# Swapping residues in a nanobody designed against Rpo3

The target was DNA-directed RNA polymerase subunit Rpo3 from Pyrobaculum islandicum.

Target sequence: MPKATIVEKTPLFLKAVIEGAYPSLVNSIRRVIISELPVMAIDYVVIVSNTSVMYDEMLAHRLGLVPLTTPLQALPPIEDCETGLVDPSECTVRLMLQINAESDKIVYSGDLVSERPDVVPVYKDIPIVKLVKGQSIILEAYAKLGRAKEHAKWQAALASYYYYPRIKVLDEKCKEECKDICKELTNPFECTFNKAWTCRDICGDRLIVEWDRYKYVFWVESFGNYDVETALREAFRILKKKFSDFITTLTQKAGSLVETKV

Starting nanobody, numbered sequentially rather than by an antibody scheme: QVQLVETGGGLVQPGGSLRLSCTASGFTFSSYAMNWVRQAPGKGLEWLSRISGSGGDTDYADSVKGRFTISRDNAKNTLYLQMNSLQPDDTAVYFCARTKTYTYSGDKIKIYYFDYWGQGTQVTVSS

Structure prediction before any mutation:
């Protein structure tokens, strides 16, 4: 039976010890978090004016990387947008950037004005471009839900895991010799699996690194589009849907094939 | 030759209405999204509205939503802007503009431009 013990939790970060799970399950959740979580990101722009020193393609690229808050509960599911079950206008959010510089100024992510108060830049102080007096940027930016597997601008979170290390120190001098890598050799949250093996290279047989292949330290860091709890709930929803769809496919095909057996 | 000619501007009292027209020639009108943009005296450009080539999709700036209506008649190659509840701060030169569509596959961000503009029509709202 898998168990999870929370080590650290903030709105944007979670670290936990996971026991009794196959590596395939832990890695499946990690991959879904990294590549398949939906977030809002600018997908296209309509440029009215850009007389700045930054060419249009770079300006659009920087706008695409601005993280946007993503109220998953208030938006249609990404699947419904993709299949056309919902009007495309319900799946798109317009943000306006309309700056005519009367003096030298920096345009920030916070200068984007969204039609939806719940889909806005996560950070308002990201510098986009500097304008000098007389320059302008006037554009509409259109955001939609997407996934990181399609493009990195839709990345919602990072996640990783490592085997939970158990370290035996046979010579106390090893602690001083490895202090620059692991300040506390027996702390599995500071002296991670890879650091422990680096210390093993230094100390040789005076340090023993053991692990259980069904015990991990797992962590998730949200980019702020939504909190880490929302990210995890969505990741499990996606994984459950993948298994449900797979079972449906097998049951339909298996029914056909089974009819020809003894 | 691509040409866009706006008409229908004029003087109107606050709370009044005007209908602007933009007659297009020199291209397949129904293949292009069209826009209205305005410029008030001493101010920058302000995008107002867009309509798809078919006329099925419309969009509006928040400043005019509910008061202005964009439409098109593809048989007459004409774009319209119905402006209701006009106020003094709606005083501007109004331009129609054609959208040129690009697709940039490298960064998955499409960039659109206004490649042709009319000469504009003056709208003045004063008592």
């Amino acid at each position: 039976m898998p168990k999870a013990t929370i080590v650290e939790k903030t709105p944007l970060f979670l670290k936990a010890v996971i026991e009794g799970a196959y590596p395939s399950l832990v890695n499946s959740i990690r991959r879904v978090i990294i590549s398949e979580l939906p977030v809002m990101a600018i997908d296209y722009v309509v440029i009215v004016s850009n007389t700045s020193v930054m060419y249009d393609e770079m300006l659009a690229h920087r706008l695409g990387l601005v993280p946007l808050t993503t109220p998953l509960q208030a938006l249609p599911p990404i699947e419904d947008c993709e299949t056309g079950l919902v009007d495309p206008s319900e799946c798109t959010v317009r943000l306006m950037l309309q700056i005519n510089a009367e003096s030298d100024k920096i345009v920030y992510s916070g200068d984007l004005v969204s039609e939806r108060p719940d889909v806005v830049p996560v950070y308002k102080d990201i510098p986009i471009v500097k304008l000098v007096k007389g320059q302008s940027i006037i554009l509409e930016a259109y955001a939609k839900l997407g996934r990181a597997k399609e493009h990195a601008k839709w990345q919602a979170a990072l996640a990783s895991y490592y085997y939970y290390p158990r370290i035996k120190v046979l010579d106390e001098k090893c602690k001083e010799e490895c202090k620059d890598i692991c300040k506390e050799l027996t702390n599995p949250f500071e002296c991670t699996f890879n650091k422990a093996w680096t210390c093993r290279d230094i100390c040789g047989d005076r340090l023993i690194v053991e692990w259980d292949r069904y015990k991990y330290v797992f962590w998730v860091e949200s980019f702020g589009n939504y909190d880490v709890e929302t990210a995890l709930r969505e990741a499990f929803r996606i994984l459950k849907k993948k298994f449900s769809d797979f079972i449906t496919t097998l049951t339909q095909k298996a029914g056909s094939l089974v009819e020809t057996k003894v | 030759q691509v040409q866009l000619v706006e008409t229908g501007g004029g003087l109107v009292q606050p709370g009044g209405s005007l209908r602007l027209s933009c007659t297009a020639s020199g291209f397949t009108f129904s293949s292009y999204a069209m826009n209205w943009v305005r410029q008030a005296p001493g101010k920058g450009l302000e995008w107002l509205s867009r309509i798809s080539g078919s006329g099925g999709d419309t969009d509006y700036a928040d400043s005019v939503k509910g008061r202005f209506t964009i439409s098109r008649d593809n048989a007459k190659n004409t774009l319209y802007l119905q402006m209701n509840s006009l106020q003094p701060d709606d005083t501007a030169v109004y331009f129609c503009a054609r959208t040129k569509t690009y697709t940039y596959s490298g960064d998955k961000i499409k960039i659109y431009y206004f490649d042709y503009w009319g000469q504009g029509t003056q709208v003045t709202v004063s008592s």

Every structure and binding outcome here was predicted by a computer model, not measured.

## Round 1: serine in place of Asp57, threonine in place of Lys100

The model said these swaps greatly strengthened the interface, and the result became the reference. The starting nanobody could not be placed reliably on Rpo3, whereas this one could. Neither Ser57 in CDR2 nor Thr100 in CDR3 touched the target consistently, so their contacts did not explain the gain.

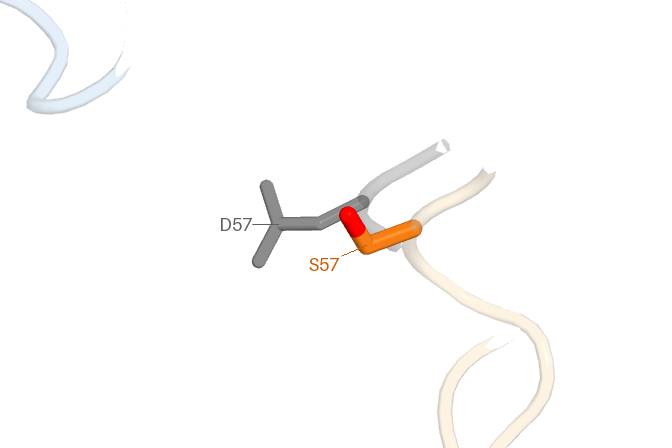
Serine in place of Asp57, with the old side chain gray and the new one orange; target residues, blue in close-ups, are too distant to appear here. Only one of the repeated predictions is pictured each time, with dashes for its possible hydrogen bonds; some don't hold up in repeat predictions, and the text doesn't count them.

## Round 2: threonine in place of Ser105, serine in place of Asp107, arginine in place of Lys108

These CDR3 swaps hurt predicted binding badly and were dropped. In the reference, Ser105 had no lasting contact, Asp107 rested on target His61, and Lys108 lay against target His151 with a backbone hydrogen bond to target Lys153. The variant had no reliable binding mode, and no single swap could be blamed.

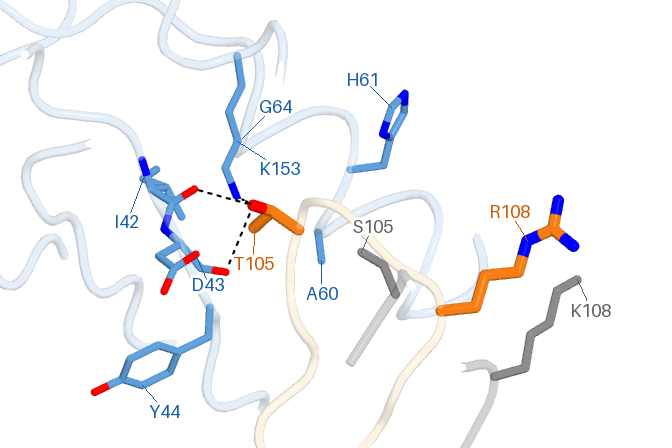
Threonine in place of Ser105 and arginine in place of Lys108, with the old binder overlaid on the new pose near target Asp43, His61 and Lys153.

## Round 3: serine in place of Asp107

When this swap entered the reference alone, predicted binding was essentially unchanged, and it was not kept. Packing on target His61 gave way to a glancing contact with target His151, while binder Lys110 settled against target Tyr44. That tolerance suggested the previous collapse involved the other swaps, or the combination.

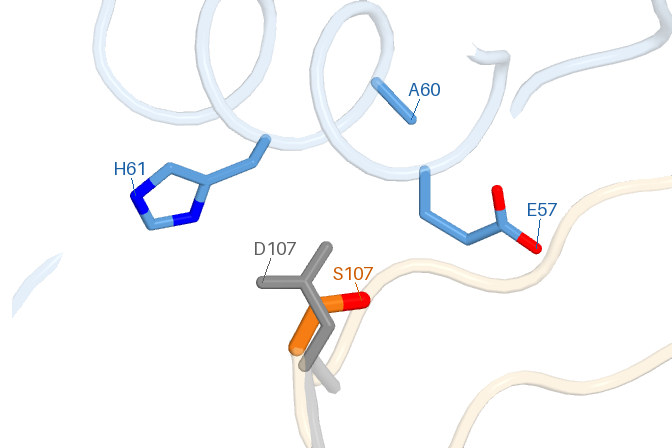
Serine in place of Asp107, near target Glu57, Ala60 and His61.

## Round 4: arginine in place of Tyr102, serine in place of Asp107, tyrosine in place of Lys110

According to the model, this CDR3 trio left the interface about as strong, so the reference stood. Arg102 lost the tyrosine's faint contact with target Glu57, and Ser107 still rested on target His61. Tyr110 added packing on target Tyr44 and preserved the main-chain hydrogen bonds to target Asp43 and Val45. Such bonds need no particular side chain, which may explain the tolerance.

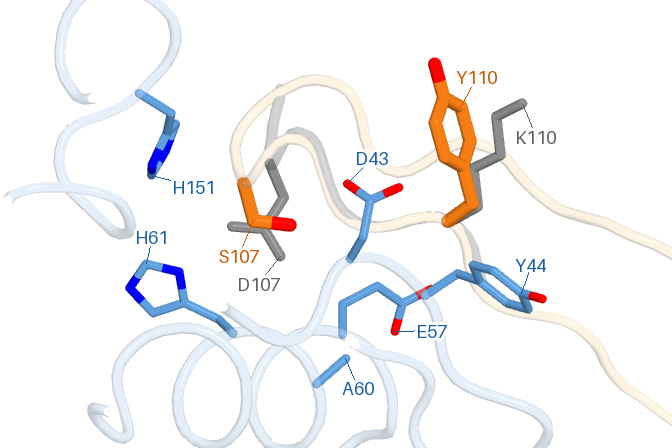
Tyrosine in place of Lys110 and serine in place of Asp107, near target Asp43, Tyr44 and His61.

## Round 5: arginine in place of Tyr102, glutamate in place of Thr103, leucine in place of Asp107

These swaps helped predicted binding, and all were carried forward. Arg102 and Glu103 made no stable contacts, and Leu107 only grazed target Glu57 instead of resting on target His61.

Elsewhere, binder framework residues Leu45 and Trp47 gained backbone hydrogen bonds to target Asn100 and Gln98, respectively. Binder Asp59 met target Arg94 and no longer sat near the like-charged target Glu140, although binder Arg50 and Tyr104 lost packing. The gain may have come from this reseating, with no swap individually creditable.

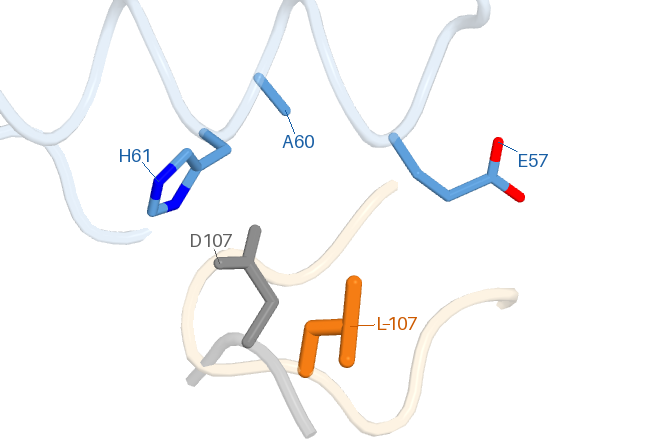
Leucine in place of Asp107, near target Glu57, Ala60 and His61.

## Round 6: tyrosine in place of Asp59, lysine in place of Gly106, glycine in place of Lys108

With these swaps introduced, computed binding hardly moved, and the reference was retained. In CDR2, Tyr59 still lay against target Arg94, shedding both the aspartate's salt bridge to it and the negative charge near target Glu115. Position 106 stayed out of contact. Gly108 kept the backbone hydrogen bond to target Lys153 but, lacking a side chain, lost the packing on target His151.

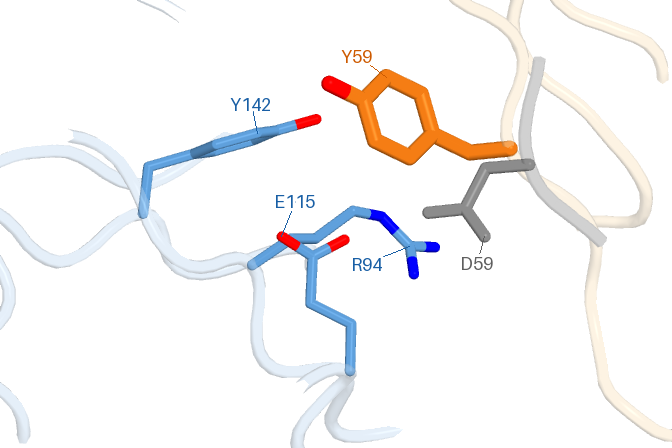
Tyrosine in place of Asp59, near target Arg94, Glu115 and Tyr142.

## Round 7: threonine in place of Leu107, methionine in place of Ile109

The model rated the interface about the same, and neither swap was adopted. Thr107 lost the light touch on target Glu57. Met109 kept isoleucine's contacts with target Tyr44 and Ala60 but traded target Gly64 and Lys153 for Ile42 and Asp43, suggesting room for either hydrophobic shape. Elsewhere, new packing accompanied lost framework hydrogen bonds.

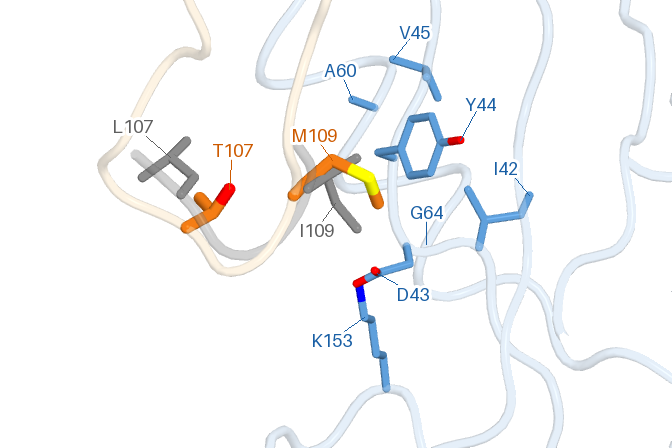
Methionine in place of Ile109 and threonine in place of Leu107, near target Ile42, Tyr44 and Ala60.

## Round 8: arginine in place of Ser57, threonine in place of Leu107

This pair was neutral for predicted binding and was set aside. Unlike the serine, Arg57 reached the target, forming a salt bridge with its Glu115 but also approaching its positive Arg94. Attraction and repulsion plausibly cancelled. Thr107 again had no consistent partner.

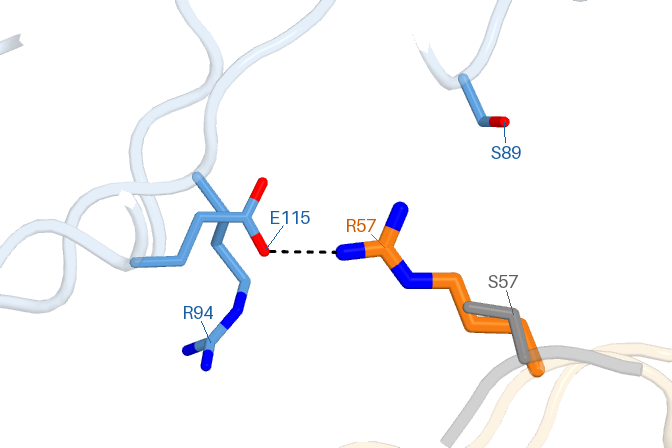
Arginine in place of Ser57, near target Ser89, Arg94 and Glu115.

## Round 9: tyrosine in place of Asp59

When this swap was made alone, predicted binding improved, giving a new reference. Tyr59 lay against target Arg94 without the salt bridge or the like charge near target Glu115. An aromatic ring offers arginine a broad surface, which may have been worth more than the ion pair. By inference, the accompanying swaps in round 6 had masked this benefit.

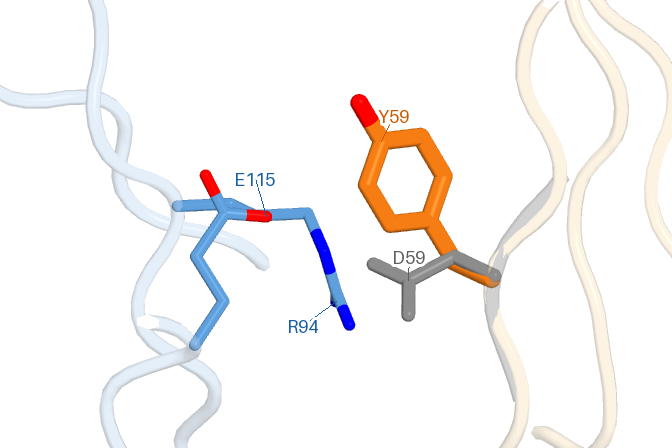
Tyrosine in place of Asp59, beside target Arg94 and Glu115.

## Round 10: aspartate in place of Tyr59, tyrosine in place of Leu107

The model said this pair weakened the interface, so it was discarded. Asp59 lost the packing on target Arg94 and again sat near target Glu115. Tyr107 reached target His61, where leucine had no stable contact, but that apparently could not pay for the reversion.

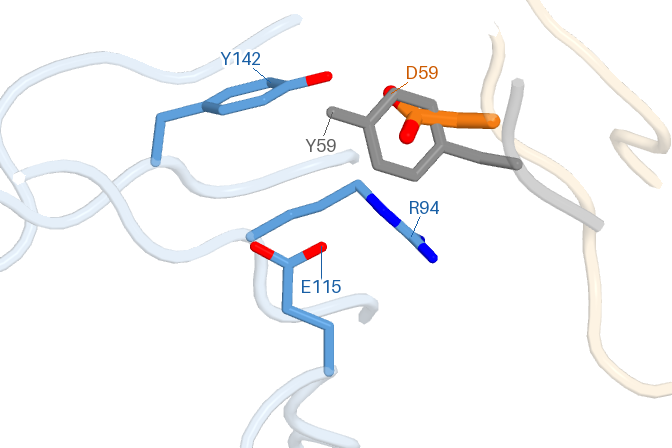
Aspartate in place of Tyr59, near target Arg94, Glu115 and Tyr142.

## Round 11: serine in place of Arg50, arginine in place of Thr99

These swaps hurt predicted binding slightly and were not kept. Arg50 in CDR2 had packed and formed a salt bridge with target Glu140, and hydrogen-bonded to target Tyr142. Ser50 offered only a hydrogen bond to that glutamate. In CDR3, Arg99 kept threonine's packing on target Val46 and took over the bond to target Tyr142, perhaps compensating in part.

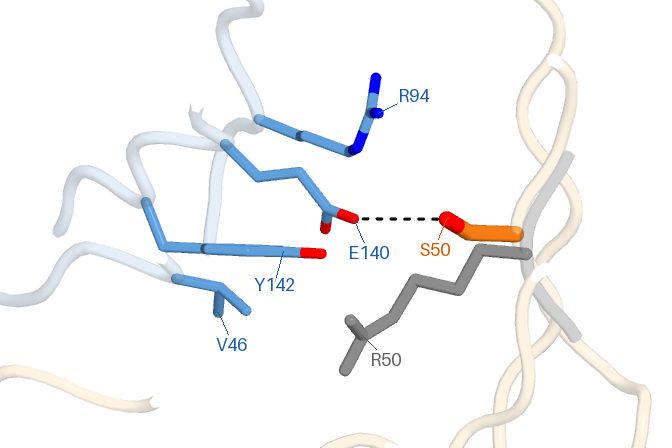
Serine in place of Arg50, near target Val46, Arg94, Glu140 and Tyr142.

## Round 12: serine in place of Arg50, tyrosine in place of Phe114

Once these swaps were introduced, modelled binding improved, and both joined the reference. Tyr114 in CDR3 kept phenylalanine's packing on target Val46 and Val48 and added a hydrogen bond to target Glu140. Ser50 gave up the salt bridge and only brushed target Arg94 and Glu140, while binder Trp47 gained packing on that arginine. The new tyrosine hydroxyl seemed to replace Arg50 as the glutamate's partner, though neither swap was tested alone.

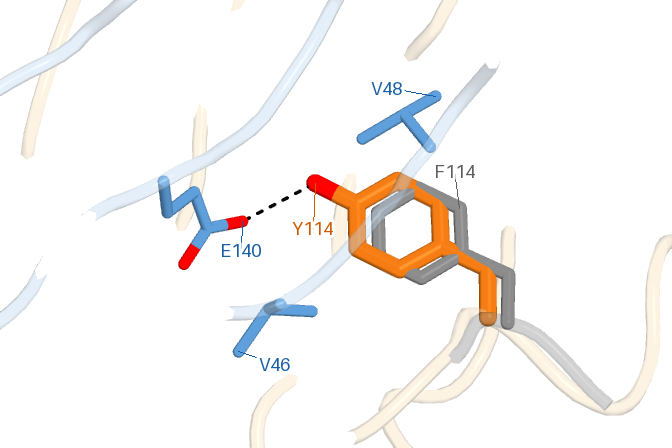
Tyrosine in place of Phe114, near target Val46, Val48 and Glu140.

## Round 13: methionine in place of Tyr114

In the model, this swap weakened the interface severely, so tyrosine stayed. Met114 still touched target Val46 and Val48 but lost the hydrogen bond to target Glu140. A new bond from binder Lys108 to the backbone of target Glu150 did not rescue it. The hydroxyl, the rigid ring or both probably mattered.

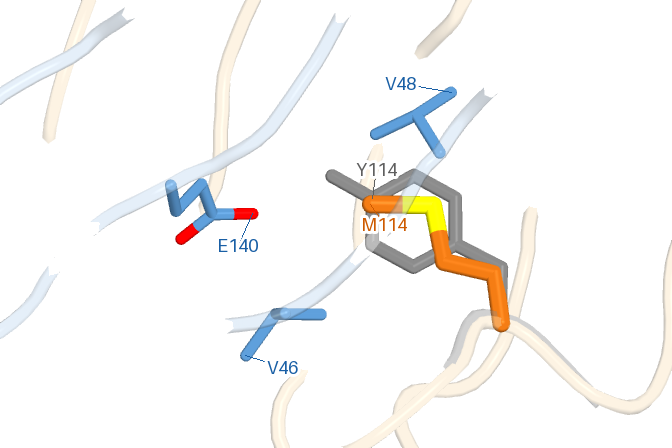
Methionine in place of Tyr114, near target Val46, Val48 and Glu140.

## Round 14: glutamate in place of Tyr59

This swap was neutral for predicted binding, leaving the reference in place. Glu59 kept the packing on target Arg94 and added a salt bridge, despite lying near target Glu115. Binder Ser105 and Lys108 also gained contacts. Negative charge alone therefore seemed not to explain aspartate's poorer showing; a longer side chain may simply have fitted the arginine better.

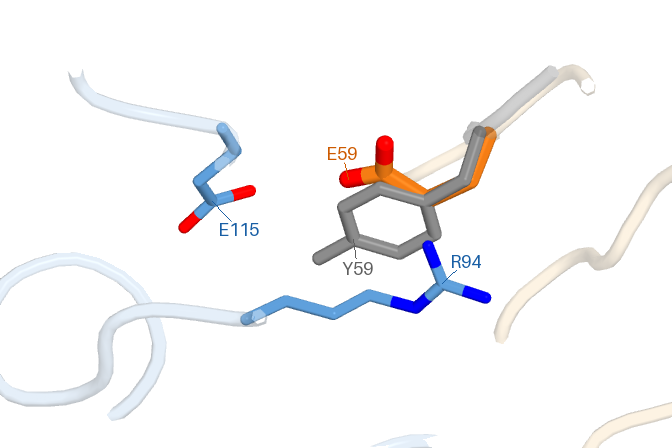
Glutamate in place of Tyr59, beside target Arg94 and Glu115.

## The best design and what Rpo3 wanted

The round 12 design was the best, with far better predicted binding than the start. It carried Ser50, Ser57, Tyr59, Thr100, Arg102, Glu103, Leu107 and Tyr114.

Final sequence: QVQLVETGGGLVQPGGSLRLSCTASGFTFSSYAMNWVRQAPGKGLEWLSSISGSGGSTYYADSVKGRFTISRDNAKNTLYLQMNSLQPDDTAVYFCARTTTREYSGLKIKIYYYDYWGQGTQVTVSS

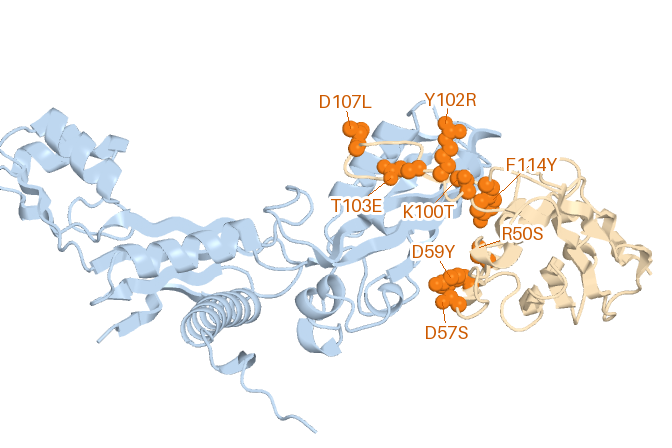
The final complex, with the target pale blue, the binder pale orange and the side chains that differ from the start as orange spheres.

The predictions favored a CDR3 running alongside a target strand, with binder Lys110 and Tyr112 bonding main chain to main chain across target Asp43, Val45 and Ile47. Hydrophobic binder Ile109 and Ile111 packed between that strand and the helix bearing target Ala60, while binder Tyr113 hydrogen-bonded to target Asp56. Binder Thr99, Lys108 and framework Leu45, Trp47 and Trp117 extended the contact surface. Positions 111 to 113 and the framework were never varied.

The clearest predicted preferences were tyrosine at binder 114, with Ser50, to cover target Val46 and Val48 and bond to target Glu140, and tyrosine or glutamate at binder 59 against target Arg94. Binder 107, 109 and 110 appeared more forgiving. The predictions argued against methionine at 114, aspartate at 59 and the combined round 2 swaps, and showed no benefit from new salt bridges that also brought like charges together.